# Mutating a minibinder against a Halococcus polyketide cyclase/dehydrase

The target is a polyketide cyclase/dehydrase from Halococcus, possibly one domain of a larger protein. The binder is an 87-residue minibinder.

Target sequence: MDFEYRVRVAAPATDVFSFVADPRNDRQWKDRVVAVDEFDGGMAVGARWTRVVRTAGGRSENVEECTRYEAPTTFGYRTVVGRTPVEVTYTLATCDGETVVIYTGSMAFRGRMRVLAPFVRGRIERGIGSSVDRLVERFEPTTADRTDAAVSSEPAV

Starting binder: EEYEDENYYVMEPEGPISDKEDAENVAEIVELFAEFIDGDYLYISKEGKERFIKYFEEDDSGVDIEIERGKLPNGKEARFLILSVHI

Structure prediction before any mutation:
Amino acid sequence: MDFEYRVRVAAPATDVFSFVADPRNDRQWKDRVVAVDEFDGGMAVGARWTRVVRTAGGRSENVEECTRYEAPTTFGYRTVVGRTPVEVTYTLATCDGETVVIYTGSMAFRGRMRVLAPFVRGRIERGIGSSVDRLVERFEPTTADRTDAAVSSEPAV
Amino acid sequence: EEYEDENYYVMEPEGPISDKEDAENVAEIVELFAEFIDGDYLYISKEGKERFIKYFEEDDSGVDIEIERGKLPNGKEARFLILSVHI
């Protein structure tokens, strides 16, 4: 099954890219991710990490591998060890000082599992939607960001 | 007839059946495991549930199967077969 999400994030592309292309941040925004192990911060094509997700039956681990890394516009990865392989690409573009993130991916159901797609698609889509919402929220301005710290040499009237 | 929630498990496709392949996949699940259909709900016997689990365990698929209590649109309680996929 294929999916595509398009969202606007209130931050420059370099900031958004640095956040999404570092899998150690996944637990801050991706649905059900509880840990990322075996990643030292050196992102490049072929780099690998282990993503730990919470499941109904406990925990599951996937080994992911970077397939694309073109800062600040493109980050891609695929599952190389795991139960349900996915391939994912993030494409970032600047629009009016903000970032448009295009989140695309595909998941292959094989063999007998293909008949279950109509019964799981909605859950997968809702999980991705939640993650994307948290990404947007991560970069929303806060009340602290509105503190009057302007550098000013205001004239007296 | 009084077929209570304890006699059956219920499955429902999530989201619209948007193409022919999805419709064929649903029809295959119905043919293999359902006792009957009512609206969008597939009713599966205890024996059908056992066949369902066994049929998919051999694939080591990364799909978890759970039973959750919930309500049908008419307010009646039912036991749902819930499928989860982790990505």
């Amino acid at each position: 099954m294929d999916f595509e999400y398009r969202v606007r994030v209130a931050a420059p592309a370099t900031d958004v890219f640095s956040f999404v292309a570092d899998p150690r941040n996944d637990r801050q925004w991706k649905d059900r991710v509880v840990a990322v192990d075996e990643f030292d911060g050196g992102m490049a094509v072929g780099a690998r990490w282990t993503r730990v997700v919470r499941t109904a039956g406990g925990r599951s681990e996937n080994v992911e591998e970077c397939t694309r890394y073109e800062a600040p516009t493109t980050f891609g990865y695929r599952t190389v060890v795991g139960r349900t392989p996915v391939e994912v690409t993030y494409t970032l573009a600047t629009c009016d000082g903000e970032t448009v993130v295009i989140y695309t991916g595909s998941m292959a159901f094989r063999g007998r599992m293909r008949v279950l797609a109509p019964f799981v698609r909605g859950r997968i889509e809702r999980g991705i939607g939640s993650s994307v919402d948290r990404l947007v929220e991560r970069f929303e301005p806060t009340t602290a960001d509105r503190t009057d710290a302007a550098v000013s040499s205001e004239p007296a009237v | 007839e009084e077929y209570e929630d304890e006699n059956y498990y219920v499955m429902e496709p999530e989201g619209p059946i948007s193409d022919k392949e999805d419709a064929e996949n649903v029809a295959e699940i119905v043919e293999l495991f359902a006792e009957f259909i009512d609206g969008d709900y597939l009713y599966i016997s205890k024996e059908g549930k056992e066949r369902f689990i066994k049929y998919f365990e051999e694939d080591d698929s990364g799909v978890d199967i759970e039973i959750e209590r919930g309500k049908l649109p008419n307010g009646k309680e039912a036991r749902f077969l819930i499928l989860s996929v982790h990505i």

The target site includes a helical stretch from R112 to R126, where arginines are interspersed with hydrophobic residues, along with nearby strands and loops. All structures and binding changes here are computational predictions, unconfirmed by experiment. Each variant is built on and compared with the reference, the best design so far. The first reference is the starting binder, which has no reliably modelled placement on the target.

## Variant 1: Y to M at position 55, E to A at 58, L to Y at 83, V to W at 85

This variant is inferior by the score. The mutations span the binder's second helix, last strand and two loops. Like the start, it finds no dependable binding mode, so contacts cannot explain the decline.

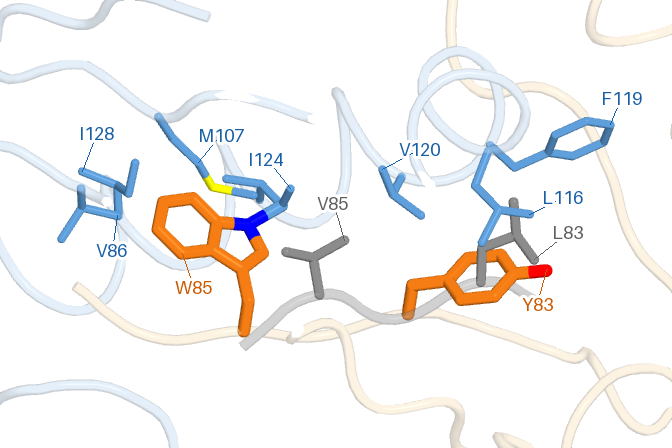
V to W at 85 and L to Y at 83 near target M107, L116 and I124, with old side chains gray, new ones orange and target residues blue. These views use one predicted model apiece and draw its polar contacts as dashes; the text counts only contacts that most of the models share.

## Variant 2: E to W at position 28, F to D at 56, L to M at 83

These mutations are predicted to diminish binding. The binder's first helix trades a charge for a large ring, while a loop makes the opposite trade. Docking remains uncertain, and the start stays the reference.

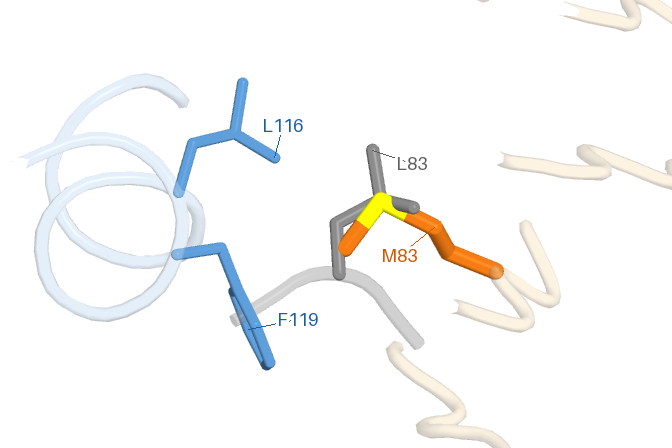
L to M at 83 near target L116 and F119, with the old binder superposed on the new pose.

## Variant 3: Y to W at position 55, V to F at 85, I to F at 87

The score is essentially unchanged. Larger aromatic side chains in the binder's second helix and tail do not settle its placement, and none is kept.

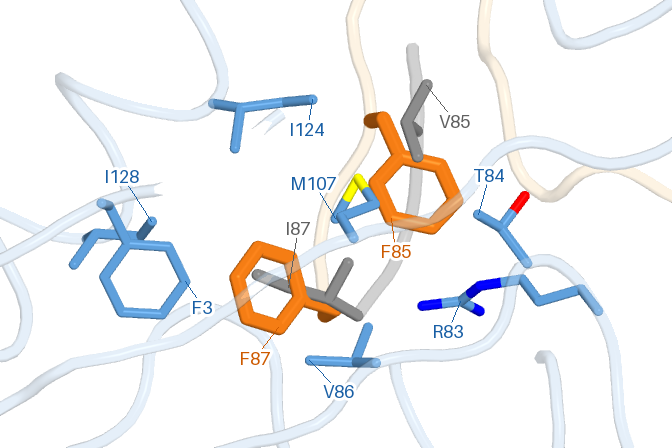
I to F at 87 and V to F at 85 near target V86, M107 and I124.

## Variant 4: E to A at position 14, D to N at 22, E to H at 28, I to R at 29

Predicted binding diminishes. The binder loses three acids and gains an arginine in and before its first helix. That may suit an arginine-rich site poorly, but there is no trustworthy complex to check.

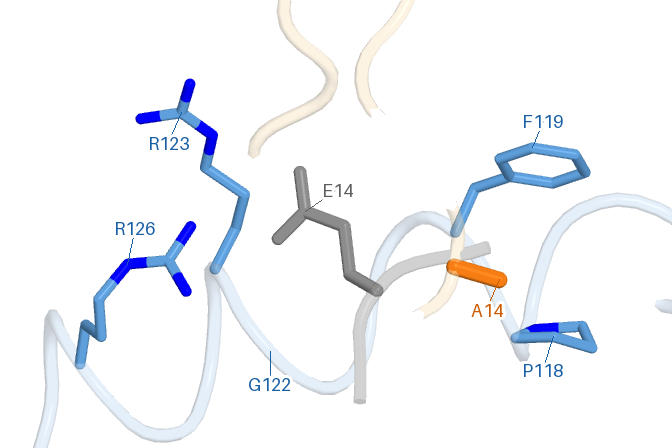
E to A at 14 near target P118, F119, R123 and R126.

## Variant 5: V to P at position 26, G to A at 62

By the score, this pair is inferior. Proline may disturb the binder's first helix, and alanine restricts a loop more than glycine does. With placement still unresolved, the cause is unknown.

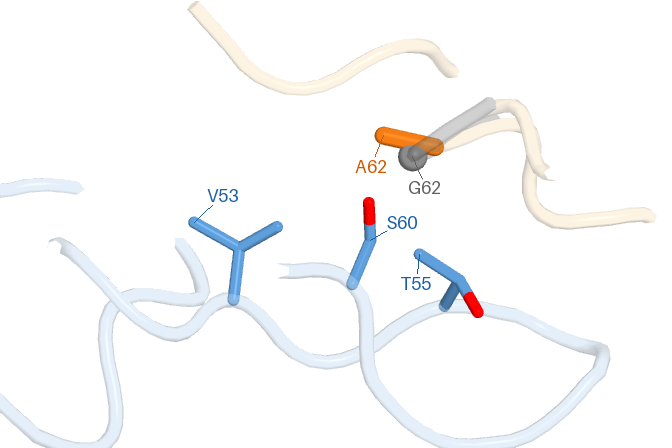
G to A at 62 near target V53, T55 and S60, with the old binder overlaid on the new pose.

## Variant 6: Y to E at position 55, S to T at 61

The modelled interface improves, and a well-defined complex appears. Binder E55, in the second helix, forms a salt bridge with target R112. Binder T61, a loop residue with one more methyl group than serine, rests against target M113. A charge pair beside a nonpolar contact plausibly fixes the orientation, although the two contributions cannot be separated. This becomes the reference.

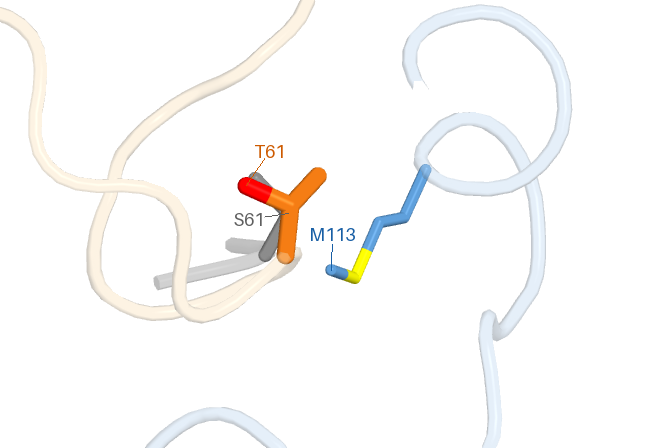
S to T at 61 beside target M113.

## Variant 7: E to L at position 28, L to G at 42, E to F at 55, V to I at 63

The modelled interface deteriorates sharply, and the defined placement is lost. In the reference, binder E28 and E55 both pair with target R112, strand residue L42 touches target F119, and loop residue V63 meets target M113 and L116. Removing both acids and the leucine side chain probably strips several supports at once.

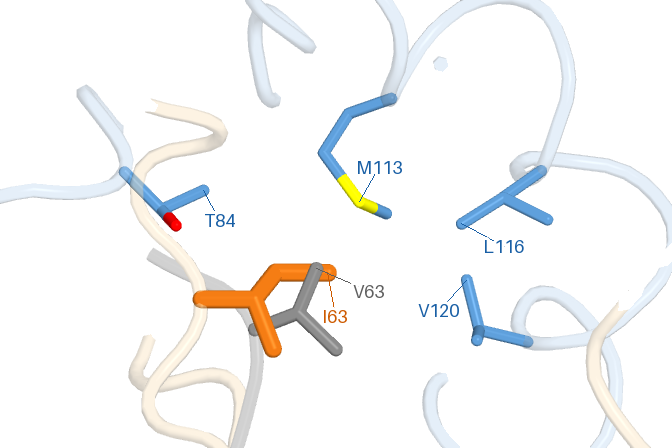
V to I at 63 near target M113, L116 and V120.

## Variant 8: E to H at position 12, H to P at 86

This variant is superior by the score and replaces the reference. Binder loop position 12 only grazes target F119, before and after. In the binder's tail, P86 retains the histidine's contact with target V53 but drops that with R32. Binder E14 also gains a backbone-to-backbone hydrogen bond with target G122. That bond, or a tail stiffened by proline, may account for the gain.

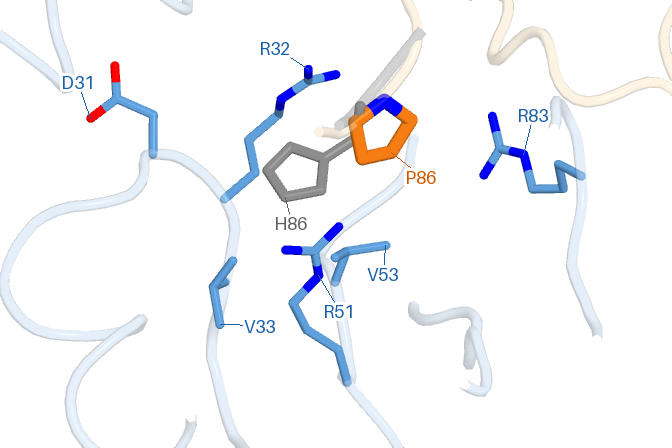
H to P at 86 near target R32 and V53.

## Variant 9: I to F at position 29, L to W at 32, P to Q at 86

Predicted binding diminishes greatly, and the binder no longer docks reliably. In the reference's first helix, I29 lies against target V115 and F119, and L32 brushes target R112. Larger rings may crowd this face, while glutamine removes the proline that sits on target V53.

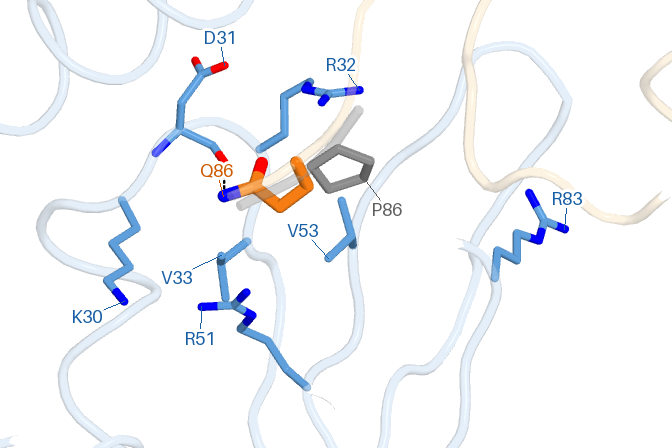
P to Q at 86 near target R32, R51 and V53.

## Variant 10: P to I at position 13, P to N at 86

This pair is far inferior by the score, again leaving no credible complex. Binder P13 and P86 contact target F119 and V53, respectively, in the reference. Both replacements allow more backbone freedom, so loop shape may matter as well as nonpolar contact.

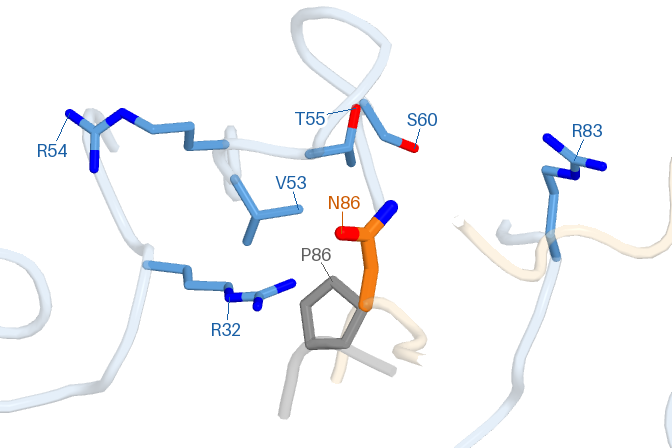
P to N at 86 near target R32, V53 and T55.

## Variant 11: I to V at position 17, L to E at 32, V to L at 85, P to G at 86

The modelled interface deteriorates. Binder E32 and D59 gain salt bridges with target R112, and L85 keeps the valine's contacts with target T84, M107 and I124. However, binder V17 loses a faint contact with target P118, and G86 leaves target V53, merely skimming R32.

Hydrogen bonds from binder E14 to target G122 and from binder I87 to target R51 also disappear, as does binder E66's contact with target A56. These losses seem to outweigh the extra charge pairs, and variant 8 remains the reference.

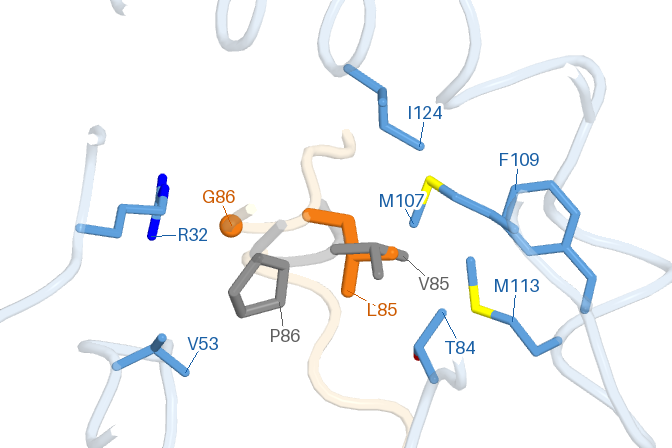
V to L at 85 and P to G at 86 near target R32, V53, M107 and I124.

## Variant 12: D to S at position 19, E to S at 57, E to F at 58, D to E at 59

These mutations are predicted to boost binding. None of the four original loop residues holds a lasting target contact, nor does either new serine. Binder F58, however, lays its ring against target T55 and S60, and E59 makes a backbone hydrogen bond to target R83. Binder E14 adds a salt bridge with target R123. The gain probably reflects this wider interface, and all four mutations carry forward.

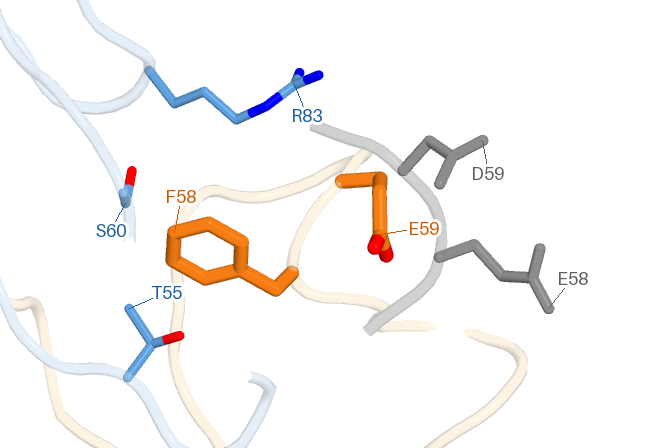
E to F at 58 and D to E at 59 near target T55, S60 and R83, with the old binder superposed on the new pose.

## Variant 13: M to V at position 11, S to T at 18, I to V at 29

The result is superior by the score and becomes the reference. Binder V11, in the first strand, and V29, in the first helix, both stay on target F119, while loop position 18 remains uninvolved. Binder V29 loses target V115, and binder F52 loses target L116. The contacts do not explain the improvement.

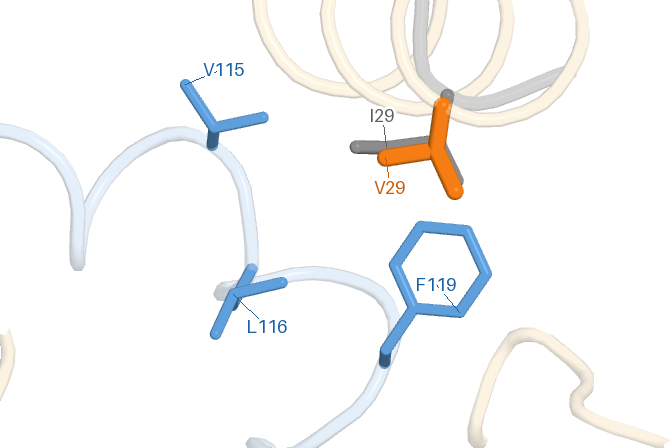
I to V at 29 near target V115, L116 and F119.

## Variant 14: T to S at position 61, G to A at 62

This pair is predicted to diminish binding markedly. Binder T61 touches target R112 and M113, whereas serine only grazes target R83. Binder A62 presses more closely on target R83 and T84 than glycine does.

Binder F58 loses target T55 and S60, and binder F56 shifts from target R112 to M113. Binder V29 and F52 regain their earlier contacts, but these apparently cannot offset a rearranged loop. Neither mutation is kept.

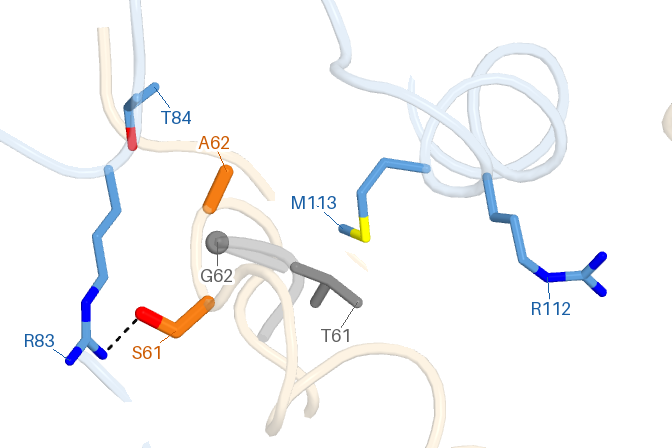
T to S at 61 and G to A at 62 near target R83, T84, R112 and M113.

## Variant 15: T to W at position 61, I to L at 87

The modelled interface deteriorates substantially. Binder W61 still meets target R112 and M113. Terminal L87 keeps target V86 and M107, adding F3, I128 and a backbone hydrogen bond to R51. Binder F52 regains target L116, while binder F58 loses target R83 and binder P86 loses target R32. These contacts do not clearly explain so large a drop, though tryptophan may strain the loop.

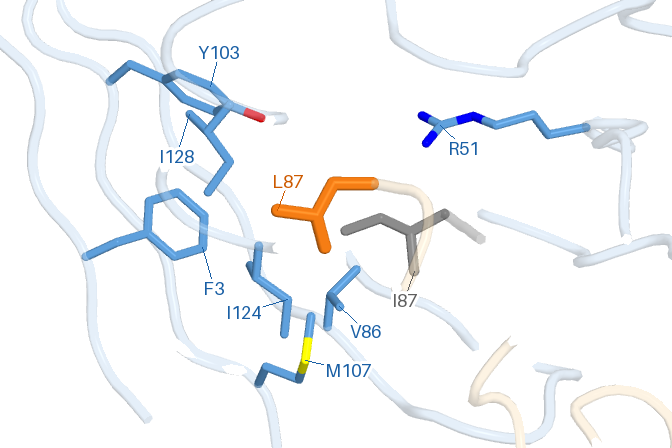
I to L at 87 near target F3, V86, M107 and I128.

## What the target wants

The best design is variant 13, which also carries the mutations of variants 6, 8 and 12. It is far superior to the start by the score, with a confidently predicted interface.

Final binder: EEYEDENYYVVHPEGPITSKEDAENVAEVVELFAEFIDGDYLYISKEGKERFIKEFSFEDTGVDIEIERGKLPNGKEARFLILSVPI

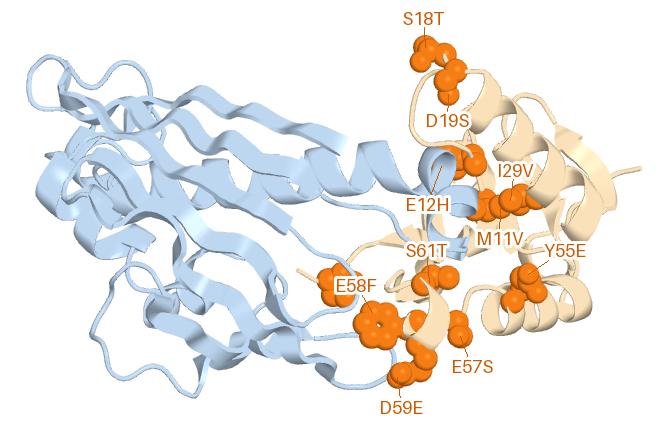
The final complex, with the target pale blue, the binder pale orange and side chains that differ from the start as orange spheres.

The predictions favor nonpolar cover for the target's helical stretch. Binder V11, P13, V26, V29 and L42 surround target F119, while binder F56, V63 and L83 meet target L116. In the binder's tail, V85 and I87 contact target M107, and P86 sits on target V53.

Around these patches, the models favor acids facing arginines. Binder E28 and E55 pair with target R112, E14 with target R123 and R126, D22 with target R121, E59 with target R83, and D64 with target R32. The binder's central loop fares best with aromatic F58, compact T61 and G62.

The predictions discourage removing the acids at binder positions 28 and 55, adding large rings at 29, 32 or 61, and replacing the prolines at 13 and 86. Every variant combines mutations, so these preferences are inferences, and additional contacts alone do not guarantee better predicted binding.